Redesigning a minibinder for a Marinobacter MerR regulator

The target is a MerR family transcriptional regulator from an unclassified Marinobacter.

Target sequence: MKVKEIARLAEVTPDIVRFYNREGLLRPRQNPRNGYYVYGSEDLCRLRFIRMANKLGLSLYEIKVILSQAMEDGLLSGDLKALFTDRLSWLEQELNELKRLRDDMNAAIEVWQQMPDGAPNGRSVQELIEQWS

Starting binder sequence: MKKFTPKERLEIYEKGVELGKKLYAEDDESNPSIEDILRENGYSDDVVEAFRQMFLIVELGDTKAFVKFVKEVLQ

Folding the sequences together gives this model.
């Protein structure tokens, strides 16, 4: 596949494909007659993983680490689901931490809503600061 | 090492996209990335890195890079 076709199948732009290849995340071969990069099914799998990881908020660095580990372990094909499942478990842990933060913020809002004058007093503000630290 | 302001980095990004559009209009299966095009047009490594950082924000939606960029704009 040339760059336009693999971009279409991965639902990304050709510029994104060229960028990820420049970053060393893809391994196209060159057609010896015309010099164009030829992307394979493994490059398509990598792009689909990268696209999903981006949508979940993973940085380029984190994506590089995961793919380097998968490439060293030979997990380039049908095992992308297993690798992604491990990242979902990590993401669930992050969501639980954010839920705890949300609950702390809701508790602080309840204290403020119960203040007699509708303004936080010095003690209530100090308690909120200590909870958020 | 030369640091660019947020405005200068955005201008670098827009210039790189413009050069890419010109090349890809002639051959939309062309191998070079916009980073490669910038180097071929004589831009320094500092300019190419500025383009790369903006590409992470604009095209890839890198949240950490975006937050850092916004903080620099506001300061």
């Amino acid at each position: 596949m040339k760059v336009k076709e693999i971009a279409r199948l991965a639902e990304v732009t050709p510029d994104i494909v060229r960028f990820y290849n420049r970053e060393g995340l893809l391994r196209p071969r060159q057609n010896p007659r015309n010099g164009y990069y030829v992307y394979g099914s493994e490059d398509l799998c990598r792009l689909r993983f990268i696209r999903m990881a981006n949508k979940l908020g993973l940085s380029l660095y984190e994506i590089k680490v995961i793919l380097s580990q998968a490439m060293e372990d030979g997990l380039l094909s049908g095992d992308l689901k297993a690798l992604f499942t491990d990242r979902l478990s990590w993401l669930e842990q992050e969501l639980n931490e954010l839920k705890r933060l949300r609950d702390d913020m809701n508790a602080a809002i309840e204290v403020w809503q119960q203040m007699p004058d509708g303004a936080p007093n010095g003690r209530s503000v100090q308690e909120l600061i200590e909870q958020w630290s | 090492m030369k640091k660019f302001t947020p405005k200068e980095r955005l201008e670098i990004y827009e210039k790189g996209v413009e050069l890419g559009k010109k090349l890809y209009a002639e051959d939309d299966e062309s191998n070079p990335s916009i980073e490669d095009i910038l180097r071929e047009n004589g831009y320094s490594d500092d300019v190419v890195e500025a383009f790369r950082q903006m590409f992470l924000i604009v095209e890839l939606g890198d949240t950490k890079a975006f937050v850092k960029f916004v903080k620099e704009v506001l300061q």

All structures and changes in binding described here come from computer predictions, not from laboratory measurements.

What happens when the binder's aspartate 27 goes to serine, asparagine 31 to serine and aspartate 36 to asparagine? This mutant is expected to reduce affinity sharply. In the starting design, our first baseline, Asp27 hydrogen bonds to target Tyr36, Asn31 bonds to the backbone of target Gly35 and Tyr37, and Asp36 forms a salt bridge with target Arg22. The mutant cannot be placed reliably on the target, so which of these survive is unclear.

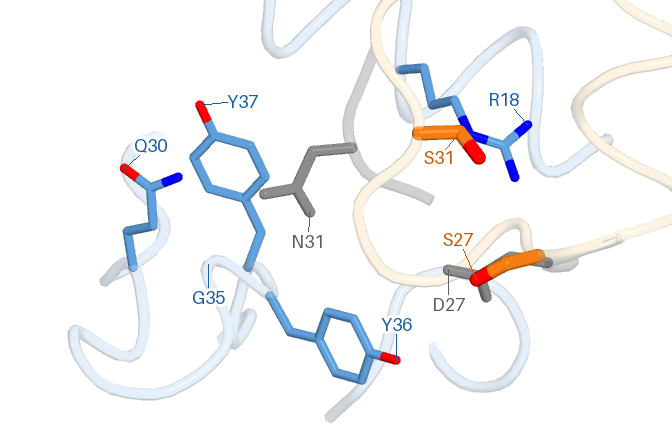
Aspartate 27 and asparagine 31 to serine near target Gly35, Tyr36 and Tyr37, with old side chains gray, new ones orange and target residues blue. Dashes in these pictures mark polar contacts in a single prediction; the text goes by what most predictions agree on, which may be fewer bonds.

How about aspartate 27 to arginine, aspartate 28 to tyrosine and aspartate 62 to serine? Predicted affinity falls steeply, and no dependable binding arrangement emerges. The substitutions remove Asp28, which pairs with target Lys4, and reverse the charge beside target Tyr36. Asp62 only grazes the target in the baseline, so the other two are likelier causes.

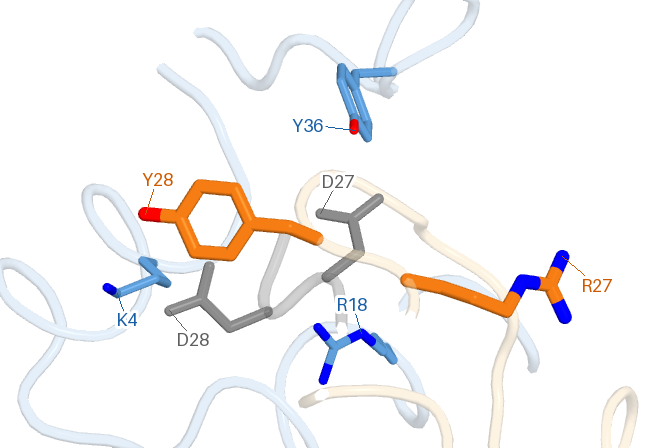
Aspartate 27 to arginine and aspartate 28 to tyrosine, overlaid on the baseline pose near target Lys4, Arg18 and Tyr36.

Does changing glutamate 29 to glutamine matter? Affinity is expected to stay about the same, so the baseline stands. Both residues rest against target Lys2, Lys4 and Tyr36 and hydrogen bond to the backbone of Val3 and Lys4. Shape and hydrogen bonding seem to count for more here than charge.

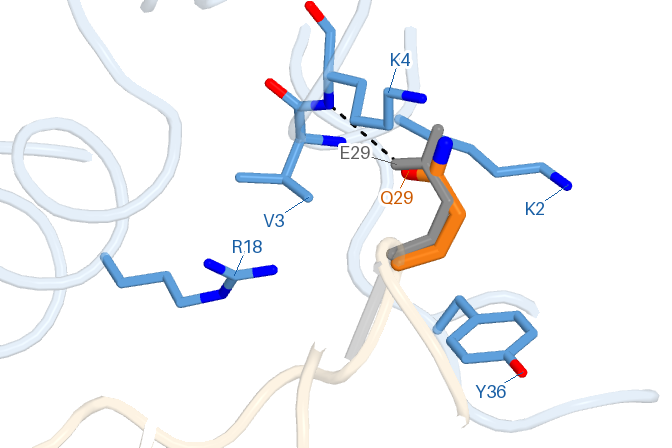
Glutamate 29 to glutamine near target Lys2, Val3, Lys4 and Tyr36, with the old binder overlaid on the new pose.

What does aspartate 27 to valine do alone? A large loss of affinity is predicted, and the binder's placement becomes uncertain. Valine's side chain cannot replace the hydrogen bond to target Tyr36, and its branching may also disturb the binder's loop. Losing Asp27 could thus be enough to explain both earlier triple mutants.

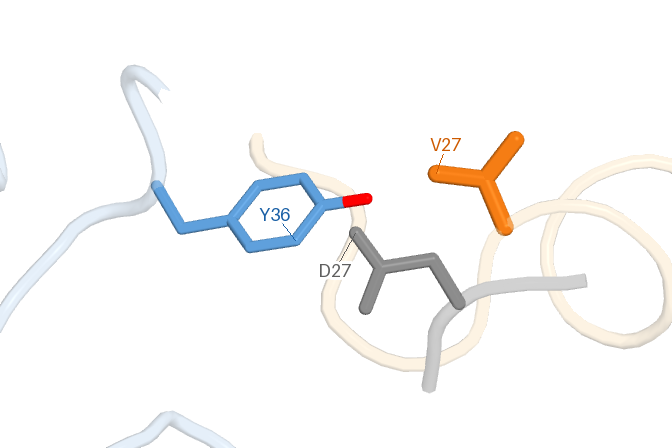
Aspartate 27 to valine beside target Tyr36.

And proline 32 to alanine, in the same loop? It is expected to enhance affinity, and this mutant becomes the baseline. Either residue only brushes target Arg18, so the contacts do not explain the gain. Removing proline's backbone constraint may let the loop settle more comfortably.

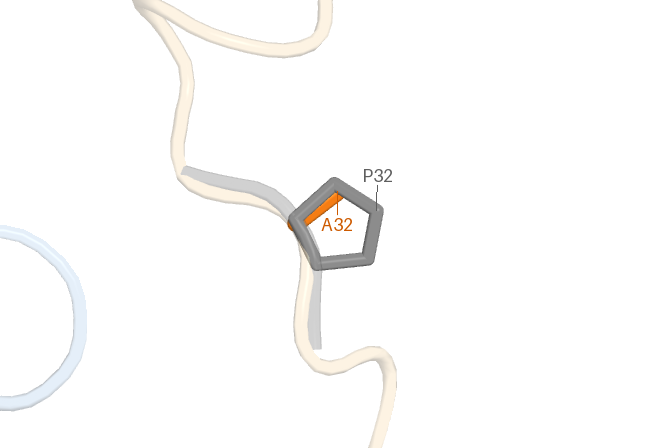
Proline 32 to alanine, with the old binder overlaid on the new pose.

What comes of combining arginine 9 to tyrosine, aspartate 28 to proline and threonine 63 to lysine? Predicted affinity rises, and all three are carried forward. Position 9, in the first helix, makes no lasting target contact either way. Pro28 gives up the packing and salt bridge with target Lys4 but keeps a backbone hydrogen bond to Arg18. Lys63, in the fourth helix, now just reaches target Gly57, while neighboring Asp62 gains contact with target Ser59 and a hydrogen bond to the backbone of target Leu60. No single substitution can take the credit.

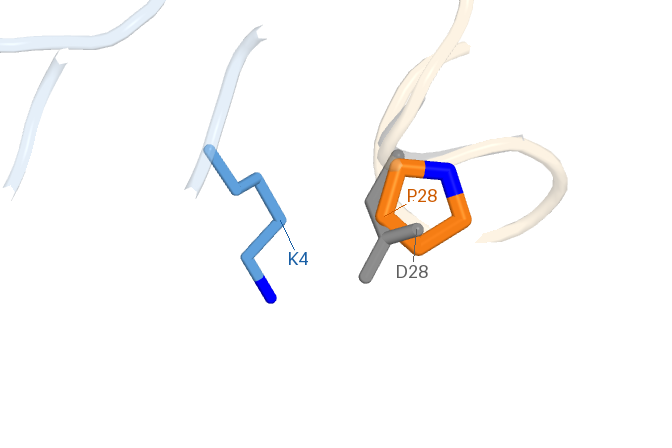
Aspartate 28 to proline beside target Lys4.

What if phenylalanine 55, in the third helix, goes to isoleucine? This is expected to reduce affinity. The ring spans target Asp15, Ile16 and Phe19, whereas isoleucine reaches only Phe19. New contacts elsewhere, including binder Tyr24 against target Asp15, apparently do not make up for the smaller side chain.

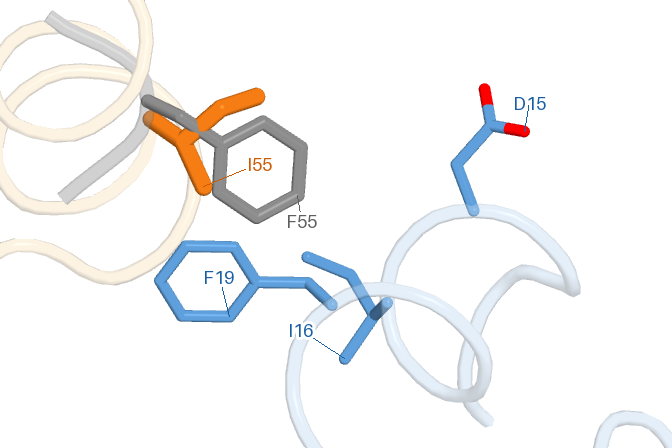
Phenylalanine 55 to isoleucine near target Asp15, Ile16 and Phe19.

How do asparagine 31 to tyrosine, arginine 52 to lysine and leucine 60 to tryptophan fare together? Computed affinity drops heavily, with no trustworthy pose to inspect. In the baseline, binder Leu60 nestles against target Ile16, Phe19 and Tyr20, where tryptophan may be too bulky. But the mutant also replaces Asn31, with its bonds to the target backbone, and Arg52, which pairs with target Glu23, so the cause stays open.

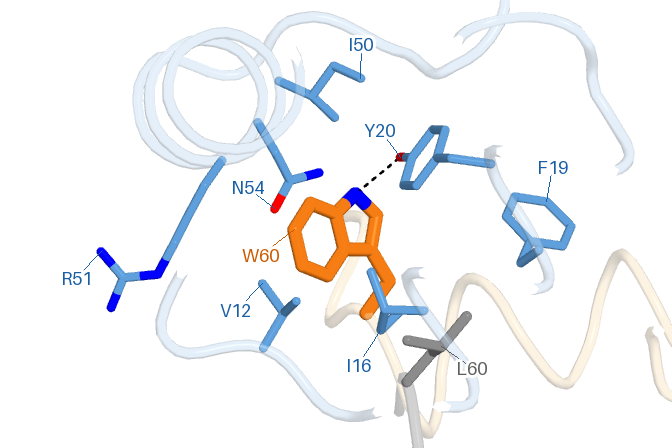
Leucine 60 to tryptophan near target Ile16, Phe19, Tyr20 and Asn54.

What about lysine 64 to aspartate, in the binder's fourth helix? The charge reversal is expected to enhance affinity and joins the baseline. Lysine simply leans on target Ser59, while aspartate also hydrogen bonds to it. Binder Lys63 gains contact with that serine too, plus a salt bridge to target Glu62, suggesting that the benefit extends to a neighbor.

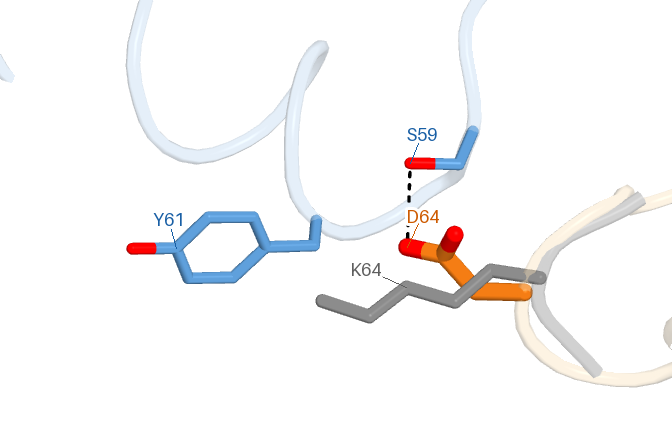
Lysine 64 to aspartate near target Ser59 and Tyr61.

How does the loop respond to asparagine 31 to threonine? Modelled affinity is far lower. Threonine touches target Val3, Tyr36 and Tyr37, but the hydrogen bonds to the Gly35 and Tyr37 backbone disappear, and binder Glu29 loses contact with target Tyr36. Asparagine's amide, which can both donate and accept, probably has a reach that threonine's hydroxyl lacks.

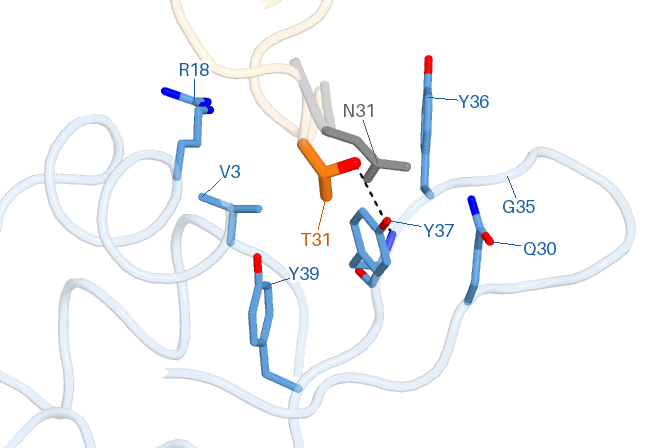
Asparagine 31 to threonine near target Val3, Gly35, Tyr36 and Tyr37.

Does isoleucine 34 to arginine, in the second helix, make a difference? Expected affinity is essentially unchanged, and isoleucine stays. It scarcely meets target Asp15, whereas arginine lies against it and forms a salt bridge. The cost of desolvating and ordering a flexible charged side chain may cancel the benefit.

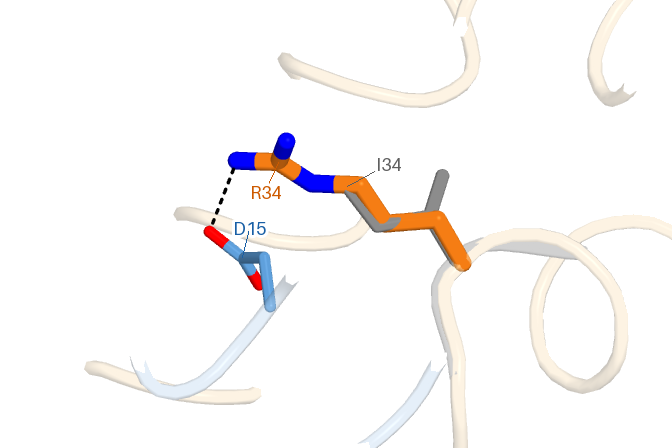
Isoleucine 34 to arginine beside target Asp15.

Next door, what does glutamate 35 to tyrosine bring? A reduction in affinity is expected. In the baseline, Glu35 contacts target Arg22 and forms a salt bridge with it, though it sits near the like-charged target Glu23. Tyrosine loses the bridge but touches Phe19 and Arg22 and hydrogen bonds to Glu23. These contacts alone do not explain the decline.

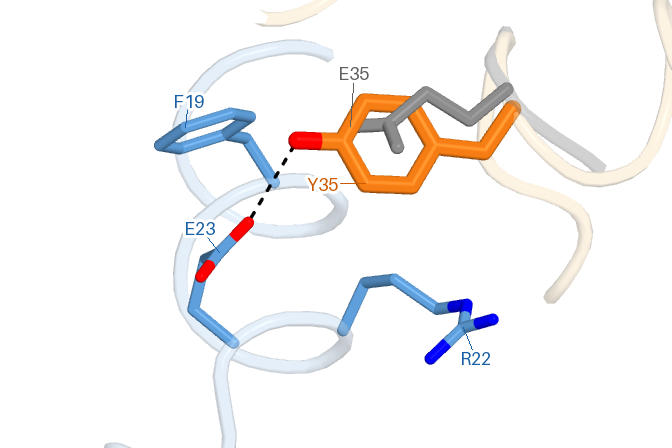
Glutamate 35 to tyrosine near target Phe19, Arg22 and Glu23.

And glutamate 35 to alanine? Predicted affinity holds roughly level, and the baseline keeps glutamate. Alanine still touches target Arg22, shedding both the salt bridge and the repulsion from Glu23, which may offset each other. Since the charge is dispensable, tyrosine's problem is more plausibly its bulk.

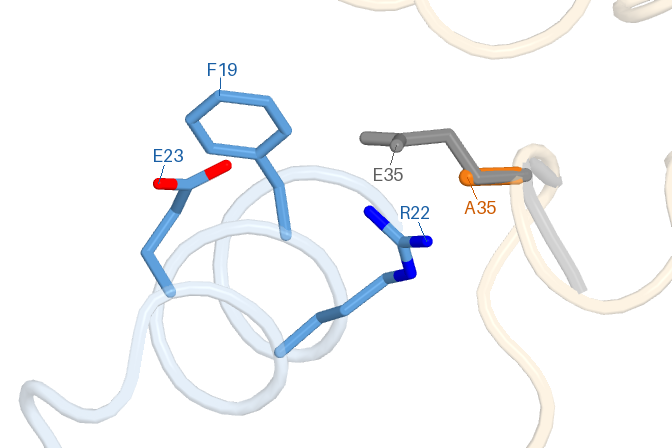
Glutamate 35 to alanine near target Phe19, Arg22 and Glu23.

What follows from asparagine 31 to histidine, arginine 52 to lysine and aspartate 64 to phenylalanine? Together they are expected to reduce affinity greatly. The binder shifts, and His31 retains the backbone bond to target Gly35 but not Tyr37. Phe64 loses the hydrogen bond to target Ser59, and binder Lys63 lets go of target Ser59 and Glu62. Lys52 preserves arginine's contacts, which points toward the other two substitutions without isolating either.

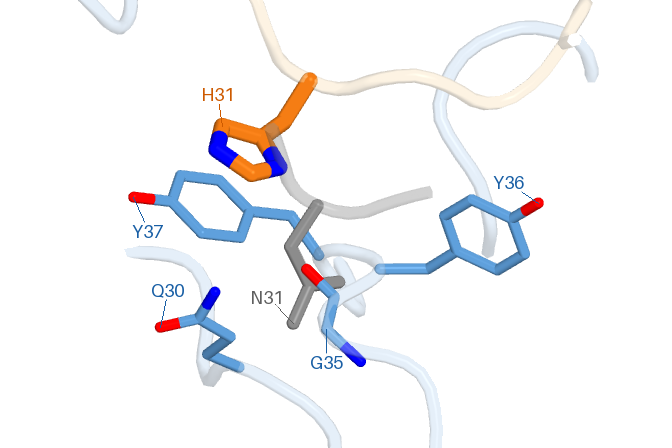
Asparagine 31 to histidine near target Gly35, Tyr36 and Tyr37.

What about tyrosine 24 to leucine, glutamate 29 to leucine and phenylalanine 55 to serine? The prediction is much weaker binding, with no well-defined complex. The mutant removes the Tyr24 ring that rests on target Arg18, the polar group of Glu29 near the target backbone, and the Phe55 ring beside target Phe19. Any of these could contribute.

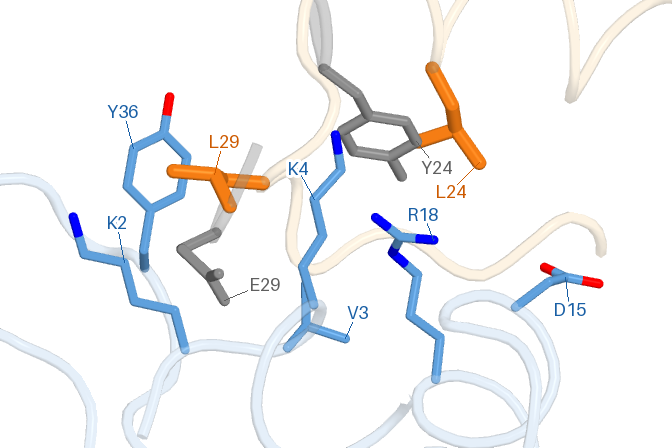
Tyrosine 24 and glutamate 29 to leucine near target Val3, Lys4, Arg18 and Tyr36.

What is the effect of arginine 52 to tryptophan, in the third helix? Affinity is expected to fall sharply. Tryptophan still contacts target Phe19 and removes a positive charge near target Lys64, but it trades the salt bridge with Glu23 for packing and a hydrogen bond. The site probably prefers a flexible cation to a rigid, neutral ring.

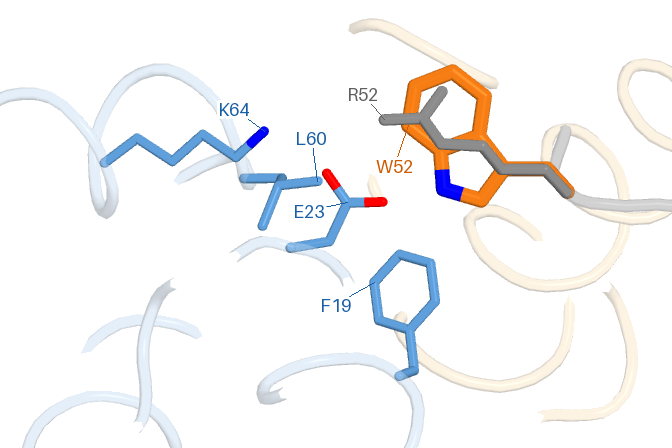
Arginine 52 to tryptophan near target Phe19, Glu23 and Lys64.

The best design overall carries arginine 9 to tyrosine, aspartate 28 to proline, proline 32 to alanine, threonine 63 to lysine and lysine 64 to aspartate. Its interface is confidently modelled, and its predicted affinity is far above that of the starting binder.

Final binder sequence: MKKFTPKEYLEIYEKGVELGKKLYAEDPESNASIEDILRENGYSDDVVEAFRQMFLIVELGDKDAFVKFVKEVLQ

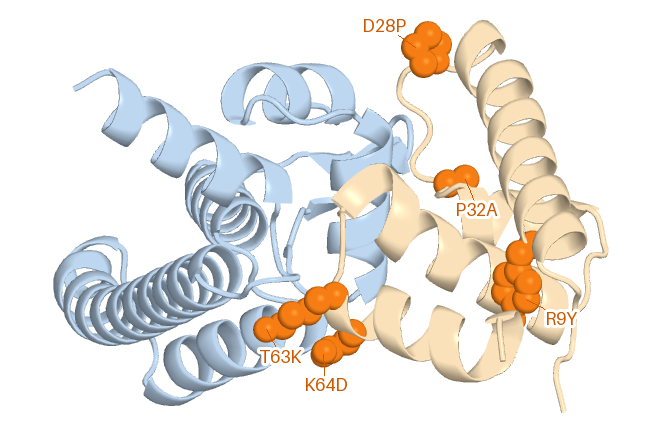
The final complex, with the target pale blue, the binder pale orange and substituted side chains as orange spheres.

For this target, the predictions favor a binder loop with precise polar contacts: Asp27 for target Tyr36, Asn31 for the backbone of target Gly35 and Tyr37, and glutamate or glutamine at 29. Alanine is preferred to proline at 32. In the third helix, they favor keeping aromatic Phe55 and aliphatic Leu56 and Leu60 around target Phe19, although neither leucine is tested alone, with positive Arg52 facing target Glu23. In the fourth helix, they favor a small hydrogen bond acceptor, Asp64, at target Ser59, alongside Lys63 paired with target Glu62.

The changes to avoid are replacing binder Asp27 or Asn31, shrinking Phe55, and putting large aromatic rings at 35 or 52. Salt bridges need judging individually, since adding one at binder position 34 or removing one at 35 leaves predicted affinity about where it was.